# Nanobody replacements against a YopX domain protein

The target is a YopX protein domain-containing protein from Bacillaceae: MVSNEFYAWDEELNKMYNGDEIEERDDLDAWLSYGTLAIYRIDEGEYTQLDPLKVIYKDTKHKSWLVEGDVLTSNRYPYQDEGKYNYHGVVEWDEEYGAFVLVKCCVDKDKAGISDGMADLLGELDLTEFEVLGNSFENPALLKSEGTINER

The starting nanobody, numbered sequentially along its chain: EVQLQASGGGFVQPGGSLRLSCAASGYTGDYYYMGWFRQAPGKEREFVSAIFLEDGDVTYYADSVKGRFTISRDNSKNTVYLQMNSLRAEDTATYYCAPWRGGYLSNVLGNVDYWGQGTQVTVSS

In silico complex, binder last:
């Protein structure tokens, strides 16, 4: 269930702020600008716009919410019970469907890239066995093979 | 059951260097991160640095230590290091290492399942 809660990503500082931090920090501010949520970091009178990231209520193994950009892992999805590190999926907004999806990315250490054709509607998945590995903003390496551009 | 041995602490003058080590044993389950934390007397425990275990080149630092501290690991010995340079009085604390499964780097303390013993770092003139 999509909520009205947000996290904020600061691309300049490579920092993620949760909703409590947006509320409590003196250097962050948020307001509605013509009905659109605007979140800013304030540094000596200068404003830097942050990226709002939507919170989605969805049960996983350890918590009951996800945030846009979250990377989930499972050793059973889409392939059953191999006992290996298999699947990474990233939570993204799909503009065409107007819904959040889980986009398949790295499912094997030896495979690279993200499969654009392997997106599933987030609302139709049972994620109770999935774990949140992190998010693609703080750790982009979650979206690709073992961090190497070299040969295997 | 995870067993963590943090070592390498000591007394050092401001501007000096120390190298902390964390030896992990009994490591089971899918932990994707290892990191360093510190706690000064009367203060909350705080994040210092993290390394993504699947790719040792992916590292993270608290702002207060960026450019001065370097986290690394030695896969052949299952050991994680924190090289601390340009030490300041403010770095005085008990330093802890811990693994965690995943979650946000902005909220790492909530993701740590196990705390080991710490090692004391004291920076004084």
């Amino acid at each position: 269930m999509v909520s009205n809660e947000f996290y904020a990503w600061d691309e300049e500082l490579n920092k993620m702020y949760n909703g409590d931090e947006i509320e409590e920090r003196d250097d962050l501010d948020a307001w509605l600008s013509y009905g659109t949520l605007a979140i800013y970091r304030i540094d000596e009178g200068e404003y830097t716009q942050l990226d709002p990231l939507k919170v989605i209520y969805k049960d996983t193994k350890h918590k009951s919410w996800l945030v846009e950009g979250d990377v989930l892992t499972s050793n059973r999805y889409p392939y059953q019970d191999e006992g290996k590190y298999n699947y990474h999926g990233v939570v993204e907004w799909d503009e065409e469907y107007g819904a959040f999806v889980l986009v398949k990315c790295c499912v094997d250490k030896d495979k690279a890239g993200i499969s654009d054709g392997m997106a599933d509607l987030l609302g139709e998945l049972d994620l109770t066995e999935f774990e949140v590995l992190g998010n693609s903003f703080e750790n982009p390496a979650l979206l690709k093979s073992e961090g190497t551009i070299n040969e295997r | 059951e995870v067993q963590l041995q943090a070592s390498g602490g000591g007394f050092v003058q401001p501007g000096g260097s120390l190298r902390l080590s964390c030896a992990a044993s009994g490591y089971t389950g899918d932990y994707y991160y290892m990191g360093w934390f510190r706690q000064a007397p009367g203060k909350e425990r705080e994040f210092v640095s993290a390394i993504f275990l699947e790719d040792g080149d992916v590292t993270y630092y608290a702002d207060s230590v960026k450019g001065r501290f370097t986290i690394s690991r030695d896969n052949s010995k299952n050991t994680v290091y924190l090289q601390m340079n340009s030490l300041r009085a403010e770095d005085t604390a008990t330093y802890y290492c811990a693994p965690w499964r995943g979650g946000y780097l902005s909220n790492v303390l909530g993701n740590v399942d196990y705390w080991g013993q710490g090692t004391q770092v004291t920076v004084s003139s």

All structures and binding outcomes here are predictions from a modelled interface, not measurements.

## V58I

Binder V58, in CDR2, grazes target N139 and A141. What does a slightly larger side chain do?

Result: Predicted binding is stronger, and this candidate becomes the parent sequence. I58 rests against target A141, probably filling space better. The pose also shifts, bringing binder D30 near target K61 and E131, and binder R101 against target H62.

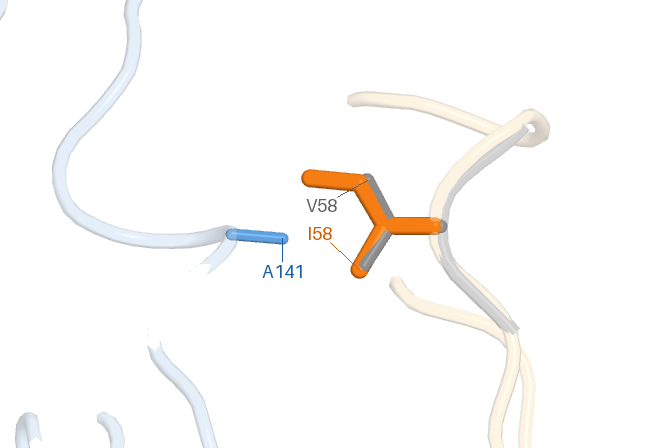
V58I beside target A141, with the old side chain gray, the new one orange and target residues blue. Only one of the repeated predictions is pictured each time, with dashes for its possible hydrogen bonds; the description keeps to bonds found in a majority of the models.

## E54K

Binder E54, in CDR2, brushes target N86 and H88. Does reversing its charge matter?

Result: Computed binding holds about level, so E54 stays. K54 only skims target N86, apparently too little contact for charge to matter.

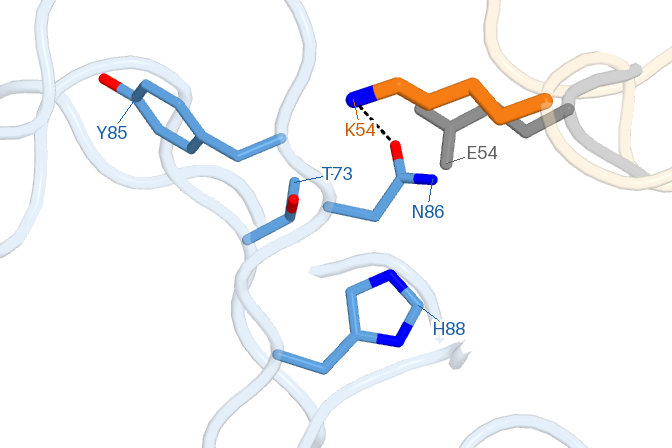
E54K near target Y85, N86 and H88.

## Y32D, G102F and Y104E

Binder Y32, in CDR1, lies against target T73, E131 and L133. In CDR3, G102 grazes target V132 and L133, while Y104 nestles among target Y7, M16, V67, D70, G134 and N135, hydrogen-bonding to D70. What happens when all three change?

Result: Predicted binding is far weaker, and the parent sequence stands. The nanobody docks differently: D32 has no lasting contact, E104 brushes target D120, and F102 meets target Y97, V101 and A119. Lost aromatic packing is a plausible cause, but no replacement is isolated.

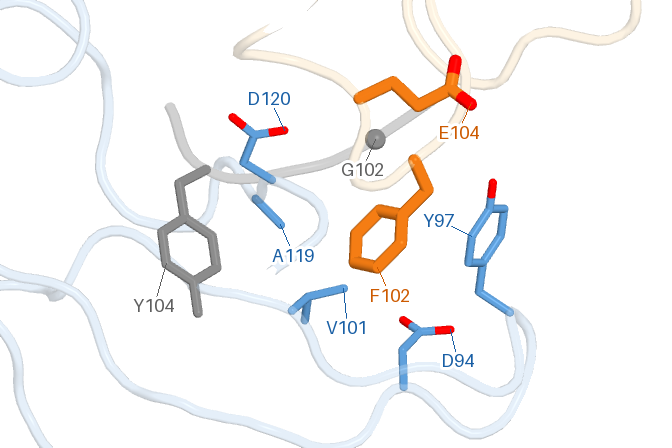
Y104E and G102F with target Y97, V101, A119 and D120.

## E54T, R101Q and Y104W

Binder E54 skims target N86 and H88, CDR3's R101 leans on target H62, and binder Y104 bonds to target D70. How do two neutral polar residues and a larger ring fare?

Result: Computed binding goes down sharply, and the candidate is dropped. No reliable docking emerges, so contacts cannot apportion the loss.

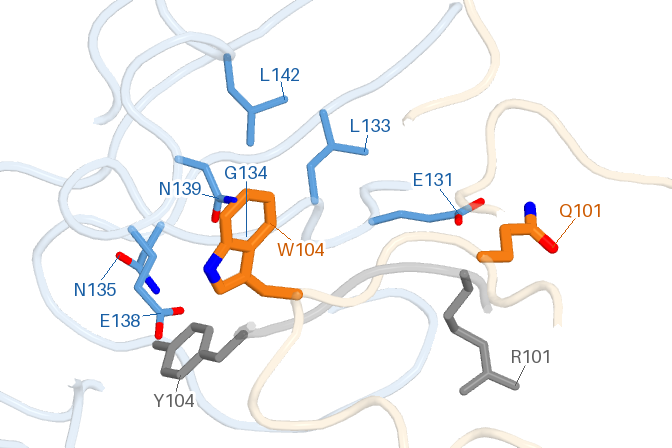
Y104W and R101Q, overlaid on the parent pose near target E131, L133, N135 and E138.

## G102R

Binder G102 lightly touches target V132 and L133. What if it gains a long, charged side chain?

Result: Predicted binding is much weaker, so glycine stays. The complex has no dependable arrangement; arginine may crowd the target strand or distort the loop.

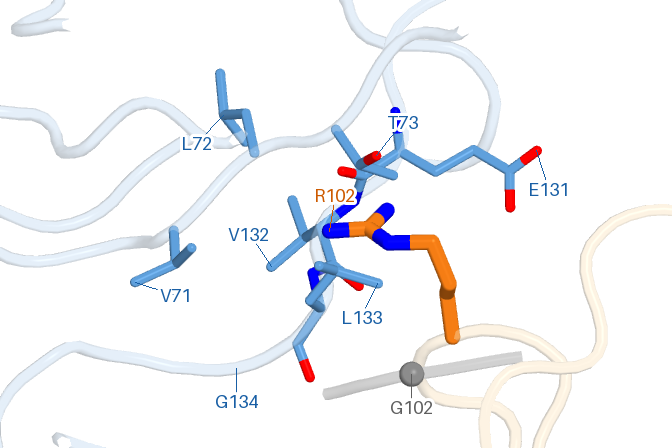
G102R, overlaid on the parent pose near target E131, V132 and L133.

## D30L

Binder D30, in CDR1, forms a salt bridge with target K61 but sits near the target's similarly charged E131. What does removing its charge do?

Result: Computed binding is essentially unchanged, and D30 is retained. L30 makes no persistent contact, and binder Y104 loses touch with target V67. The lost attraction and relieved repulsion may cancel.

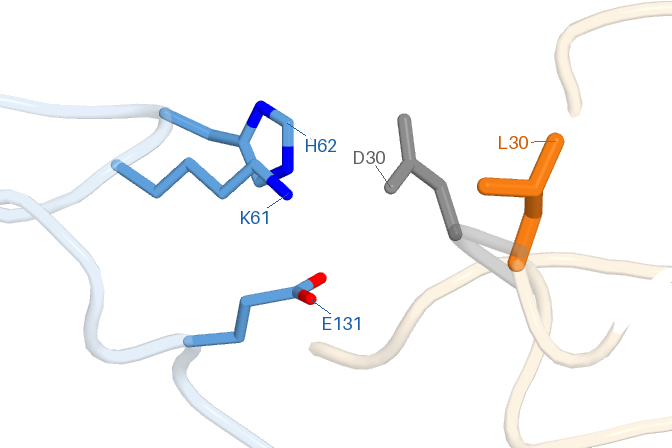
D30L near target K61, H62 and E131.

## Y104H

Binder Y104 sits against target Y7, M16 and their neighbors, bonding to target D70. Can a smaller polar ring serve?

Result: Computed binding goes far down, and tyrosine stays. No convincing bound pose appears, perhaps because histidine cannot both fill the site and reach target D70.

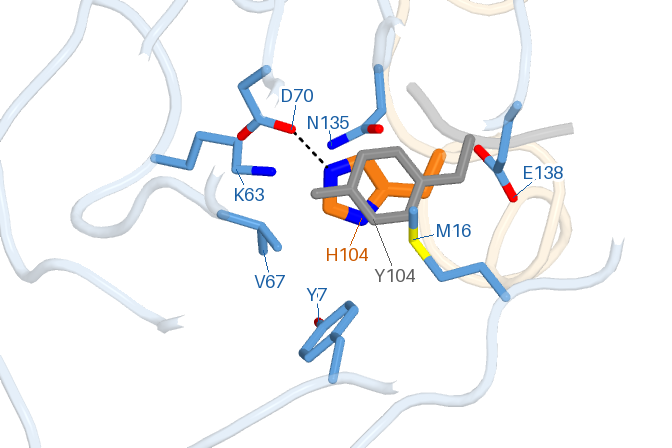
Y104H among target Y7, M16, V67 and D70.

## G103L

Binder G103, in CDR3, hydrogen-bonds backbone to backbone with target V132 and L133. How does adding a hydrophobic side chain affect this pairing?

Result: The candidate is set aside, with far weaker predicted binding and an uncertain pose. Such close backbone pairing probably leaves no room for leucine.

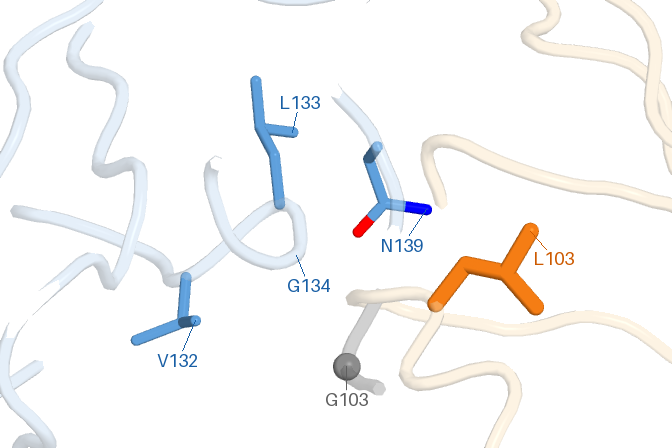
G103L beside target V132, L133 and G134.

## S106G

Binder S106, in CDR3, touches target M16 and hydrogen-bonds to its backbone. The serine's side chain and backbone also bond to target E138. What follows from trimming it to glycine?

Result: Computed binding goes down steeply, so serine remains. Docking becomes unreliable, plausibly because the hydroxyl's bonds vanish and the loop loosens.

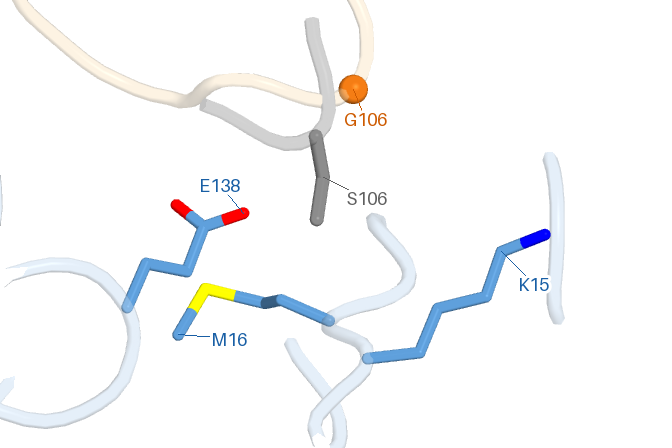
S106G beside target K15, M16 and E138.

## G103H

Binder G103 pairs with the backbone of target V132 and L133. Does a polar ring behave differently from leucine here?

Result: Predicted binding is again much weaker, with no settled pose, and glycine is kept. This suggests a limit on size or backbone shape, whatever the polarity.

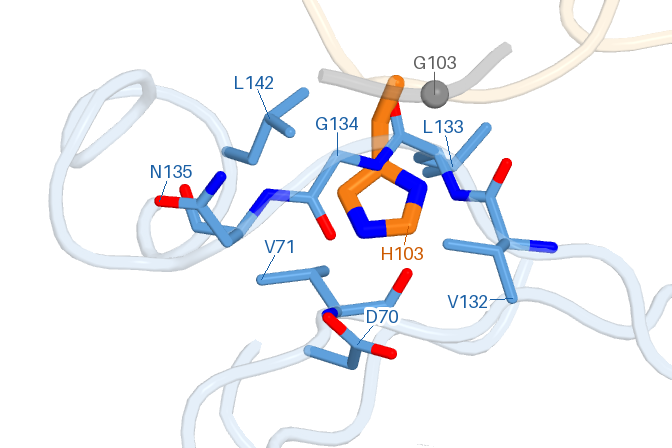
G103H, overlaid on the parent pose near target V132, L133 and G134.

## Y33Q

Binder Y33, in CDR1, hydrogen-bonds to the backbone of target L133. Can glutamine take that role?

Result: Tyrosine stays, as computed binding goes down heavily and placement becomes uncertain. Glutamine can donate hydrogen bonds but probably lacks the ring's reach and rigidity.

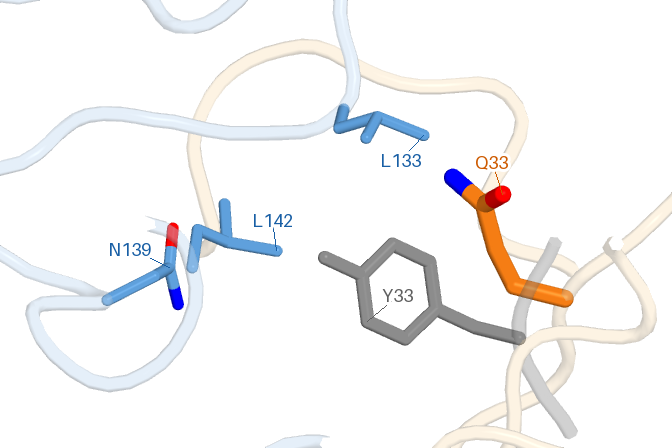
Y33Q near target L133, N139 and L142.

## Y32N, E54Y and G103Y

Binder Y32 covers target T73, E131 and L133, binder E54 brushes target N86 and H88, and binder G103 pairs with the target backbone. What comes of removing one tyrosine and adding two?

Result: Predicted binding is far weaker, leaving the parent sequence unchanged. No trustworthy complex forms. Bulk at binder position 103 is a suspect, given the single replacements there, but the others may contribute.

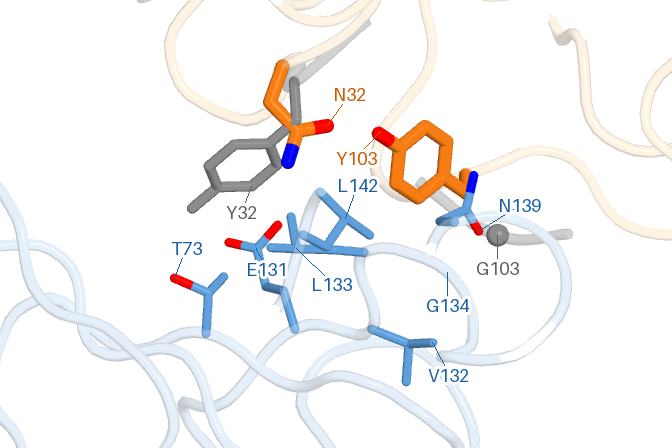
G103Y and Y32N, overlaid on the parent pose near target T73, E131, V132 and L133.

## G110D

Binder G110, in CDR3, has no lasting contact with the target. Does aspartate there make a difference?

Result: Computed binding goes up, and G110D joins the parent sequence. The aspartate also lacks steady contact, and binder Y104 loses its packing against target V67, so the contacts do not explain the gain.

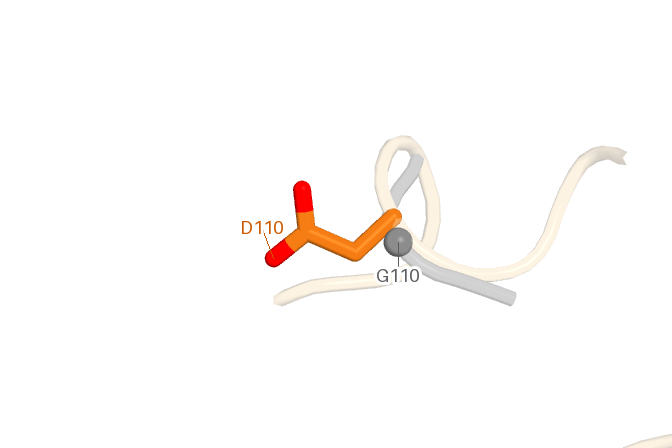
G110D, with no target residue close enough to draw.

## E54K, I58L and R101F

Binder E54 now has no stable contact, binder I58 rests on target A141, and binder R101 both touches and hydrogen-bonds to target H62. How does this combination fare?

Result: Predicted binding is stronger, and all three replacements carry forward. K54 lies against target Y85, L58 spans target A141 and L142, and F101 packs against target H62. Binder Y104 regains target V67 and bonds to target K63. Binder D30 no longer sits close to target E131, while binder F52 loses target H88. Better packing and less repulsion may both help, but no single replacement can be credited; E54K alone was neutral earlier.

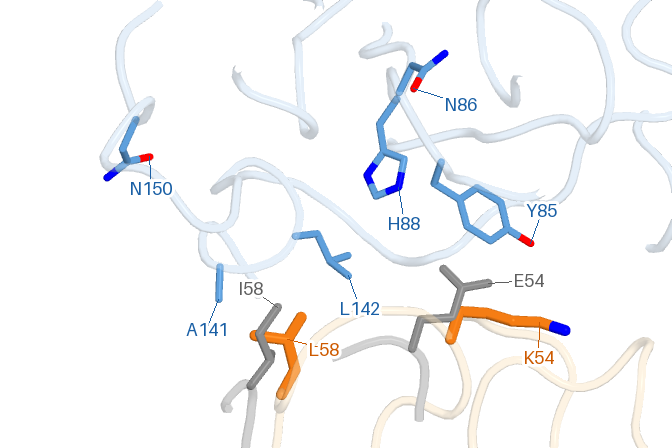
I58L and E54K with target Y85, H88, A141 and L142.

## Y104F

Binder Y104 now hydrogen-bonds to target K63 and D70, besides packing its ring. What happens without its hydroxyl?

Result: Computed binding goes down sharply, and tyrosine is retained. No secure pose remains, suggesting that the hydroxyl's bonds are needed along with the ring.

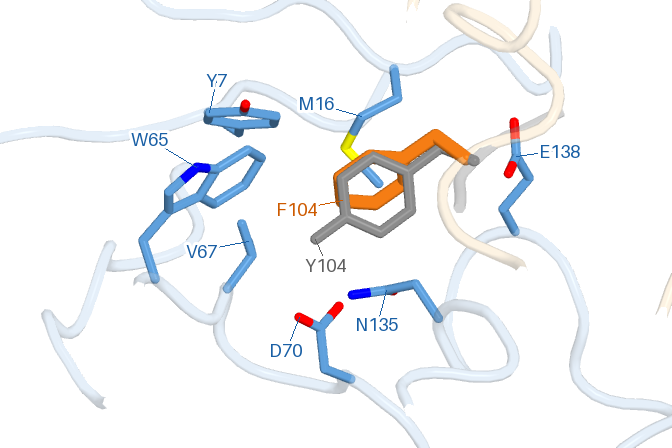
Y104F among target Y7, M16, V67 and D70.

## Y32R

Binder Y32 lies across target T73, Y85, E131 and L133. How does a positive charge suit this patch?

Result: Predicted binding is much weaker, so Y32 stays. R32 forms a salt bridge with target E131, bonds to target Y85 and touches target Y85 and L133. However, packing against target T73 disappears, and binder L58 loses target L142. The new polar contacts seemingly cannot replace a flat ring's fit.

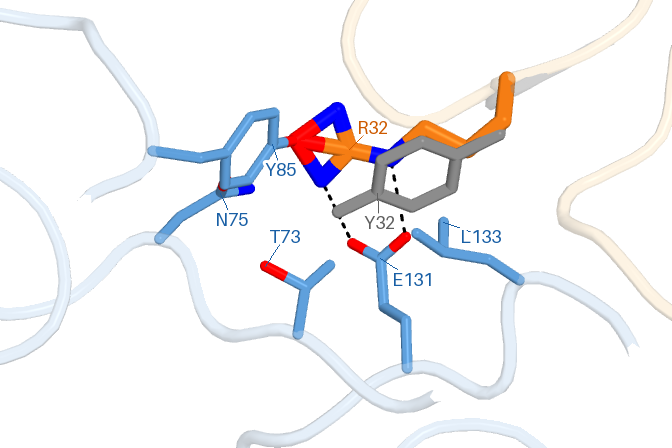
Y32R with target T73, Y85, E131 and L133.

## D55E

Binder D55, in CDR2, grazes target K84 and Y85. What does lengthening this acid do?

Result: Computed binding goes down, and aspartate is kept. E55 approaches target D108, probably causing repulsion, and binder Y104 loses its bond to target K63.

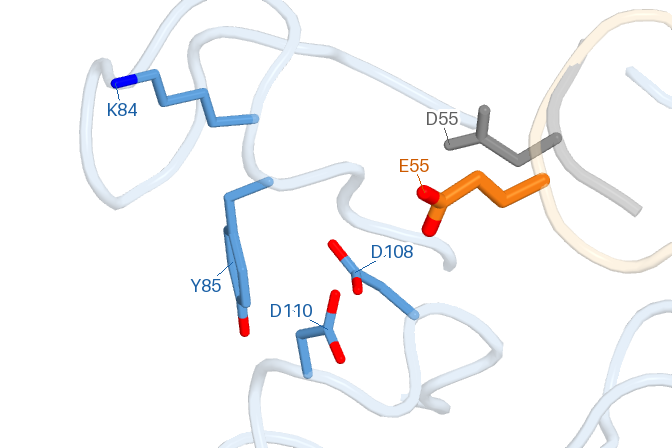
D55E near target K84, Y85 and D108.

## K54S, D55S and S106G

Binder K54 rests on target Y85, binder D55 skims target K84 and Y85, and binder S106 touches target K15 and bonds to target M16 and E138. What if all three shrink?

Result: With far weaker predicted binding and no credible docking, the candidate is discarded. S106G alone caused a large loss earlier and may suffice here; the new serines' effects remain unknown.

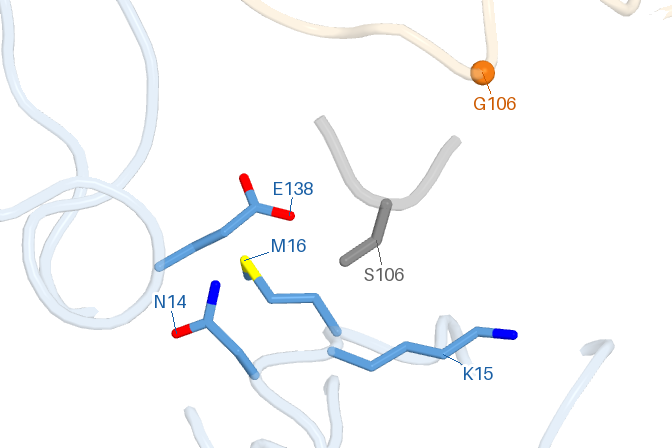
S106G, overlaid on the parent pose near target K15, M16 and E138.

## V58L, E54K, R101F and G110D together

The best design carries these replacements, and its predicted binding is far stronger than the starting nanobody's: EVQLQASGGGFVQPGGSLRLSCAASGYTGDYYYMGWFRQAPGKEREFVSAIFLKDGDLTYYADSVKGRFTISRDNSKNTVYLQMNSLRAEDTATYYCAPWFGGYLSNVLDNVDYWGQGTQVTVSS

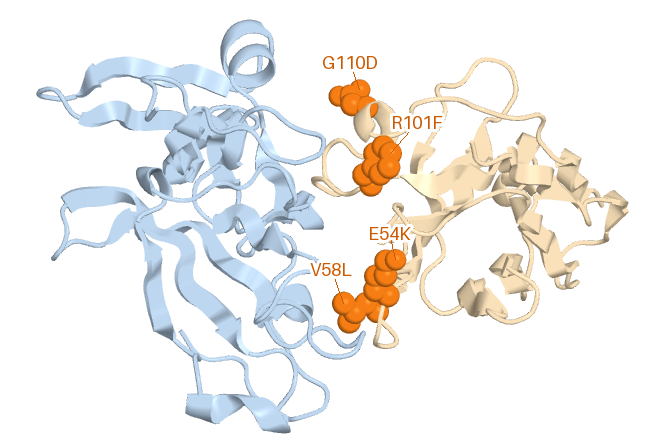
The final complex, with the target pale blue, the binder pale orange and side chains that differ from the start as orange spheres.

The predictions favor a CDR3 lying close along target V132 and L133, with glycines at binder positions 102 and 103. They call for tyrosine at 104, its ring against target Y7 and M16 and its hydroxyl reaching target K63 and D70. They also favor serine at 106, which joins the backbone of binder L105 in holding target E138. In CDR1, they prefer tyrosines at 32 and 33, both engaging target L133.

Around this core, the best model places hydrophobic binder residues F52 and L58 on target L142, binder F101 on target H62, and binder K54 on target Y85, though their separate contributions are unresolved. Aspartate at binder position 110 is favored for reasons the contacts do not reveal.

The predictions argue against adding bulk at binder positions 102 and 103, removing the hydroxyl at 104 or 106, trading the CDR1 tyrosines for flexible polar residues, or extending an acid toward target D108.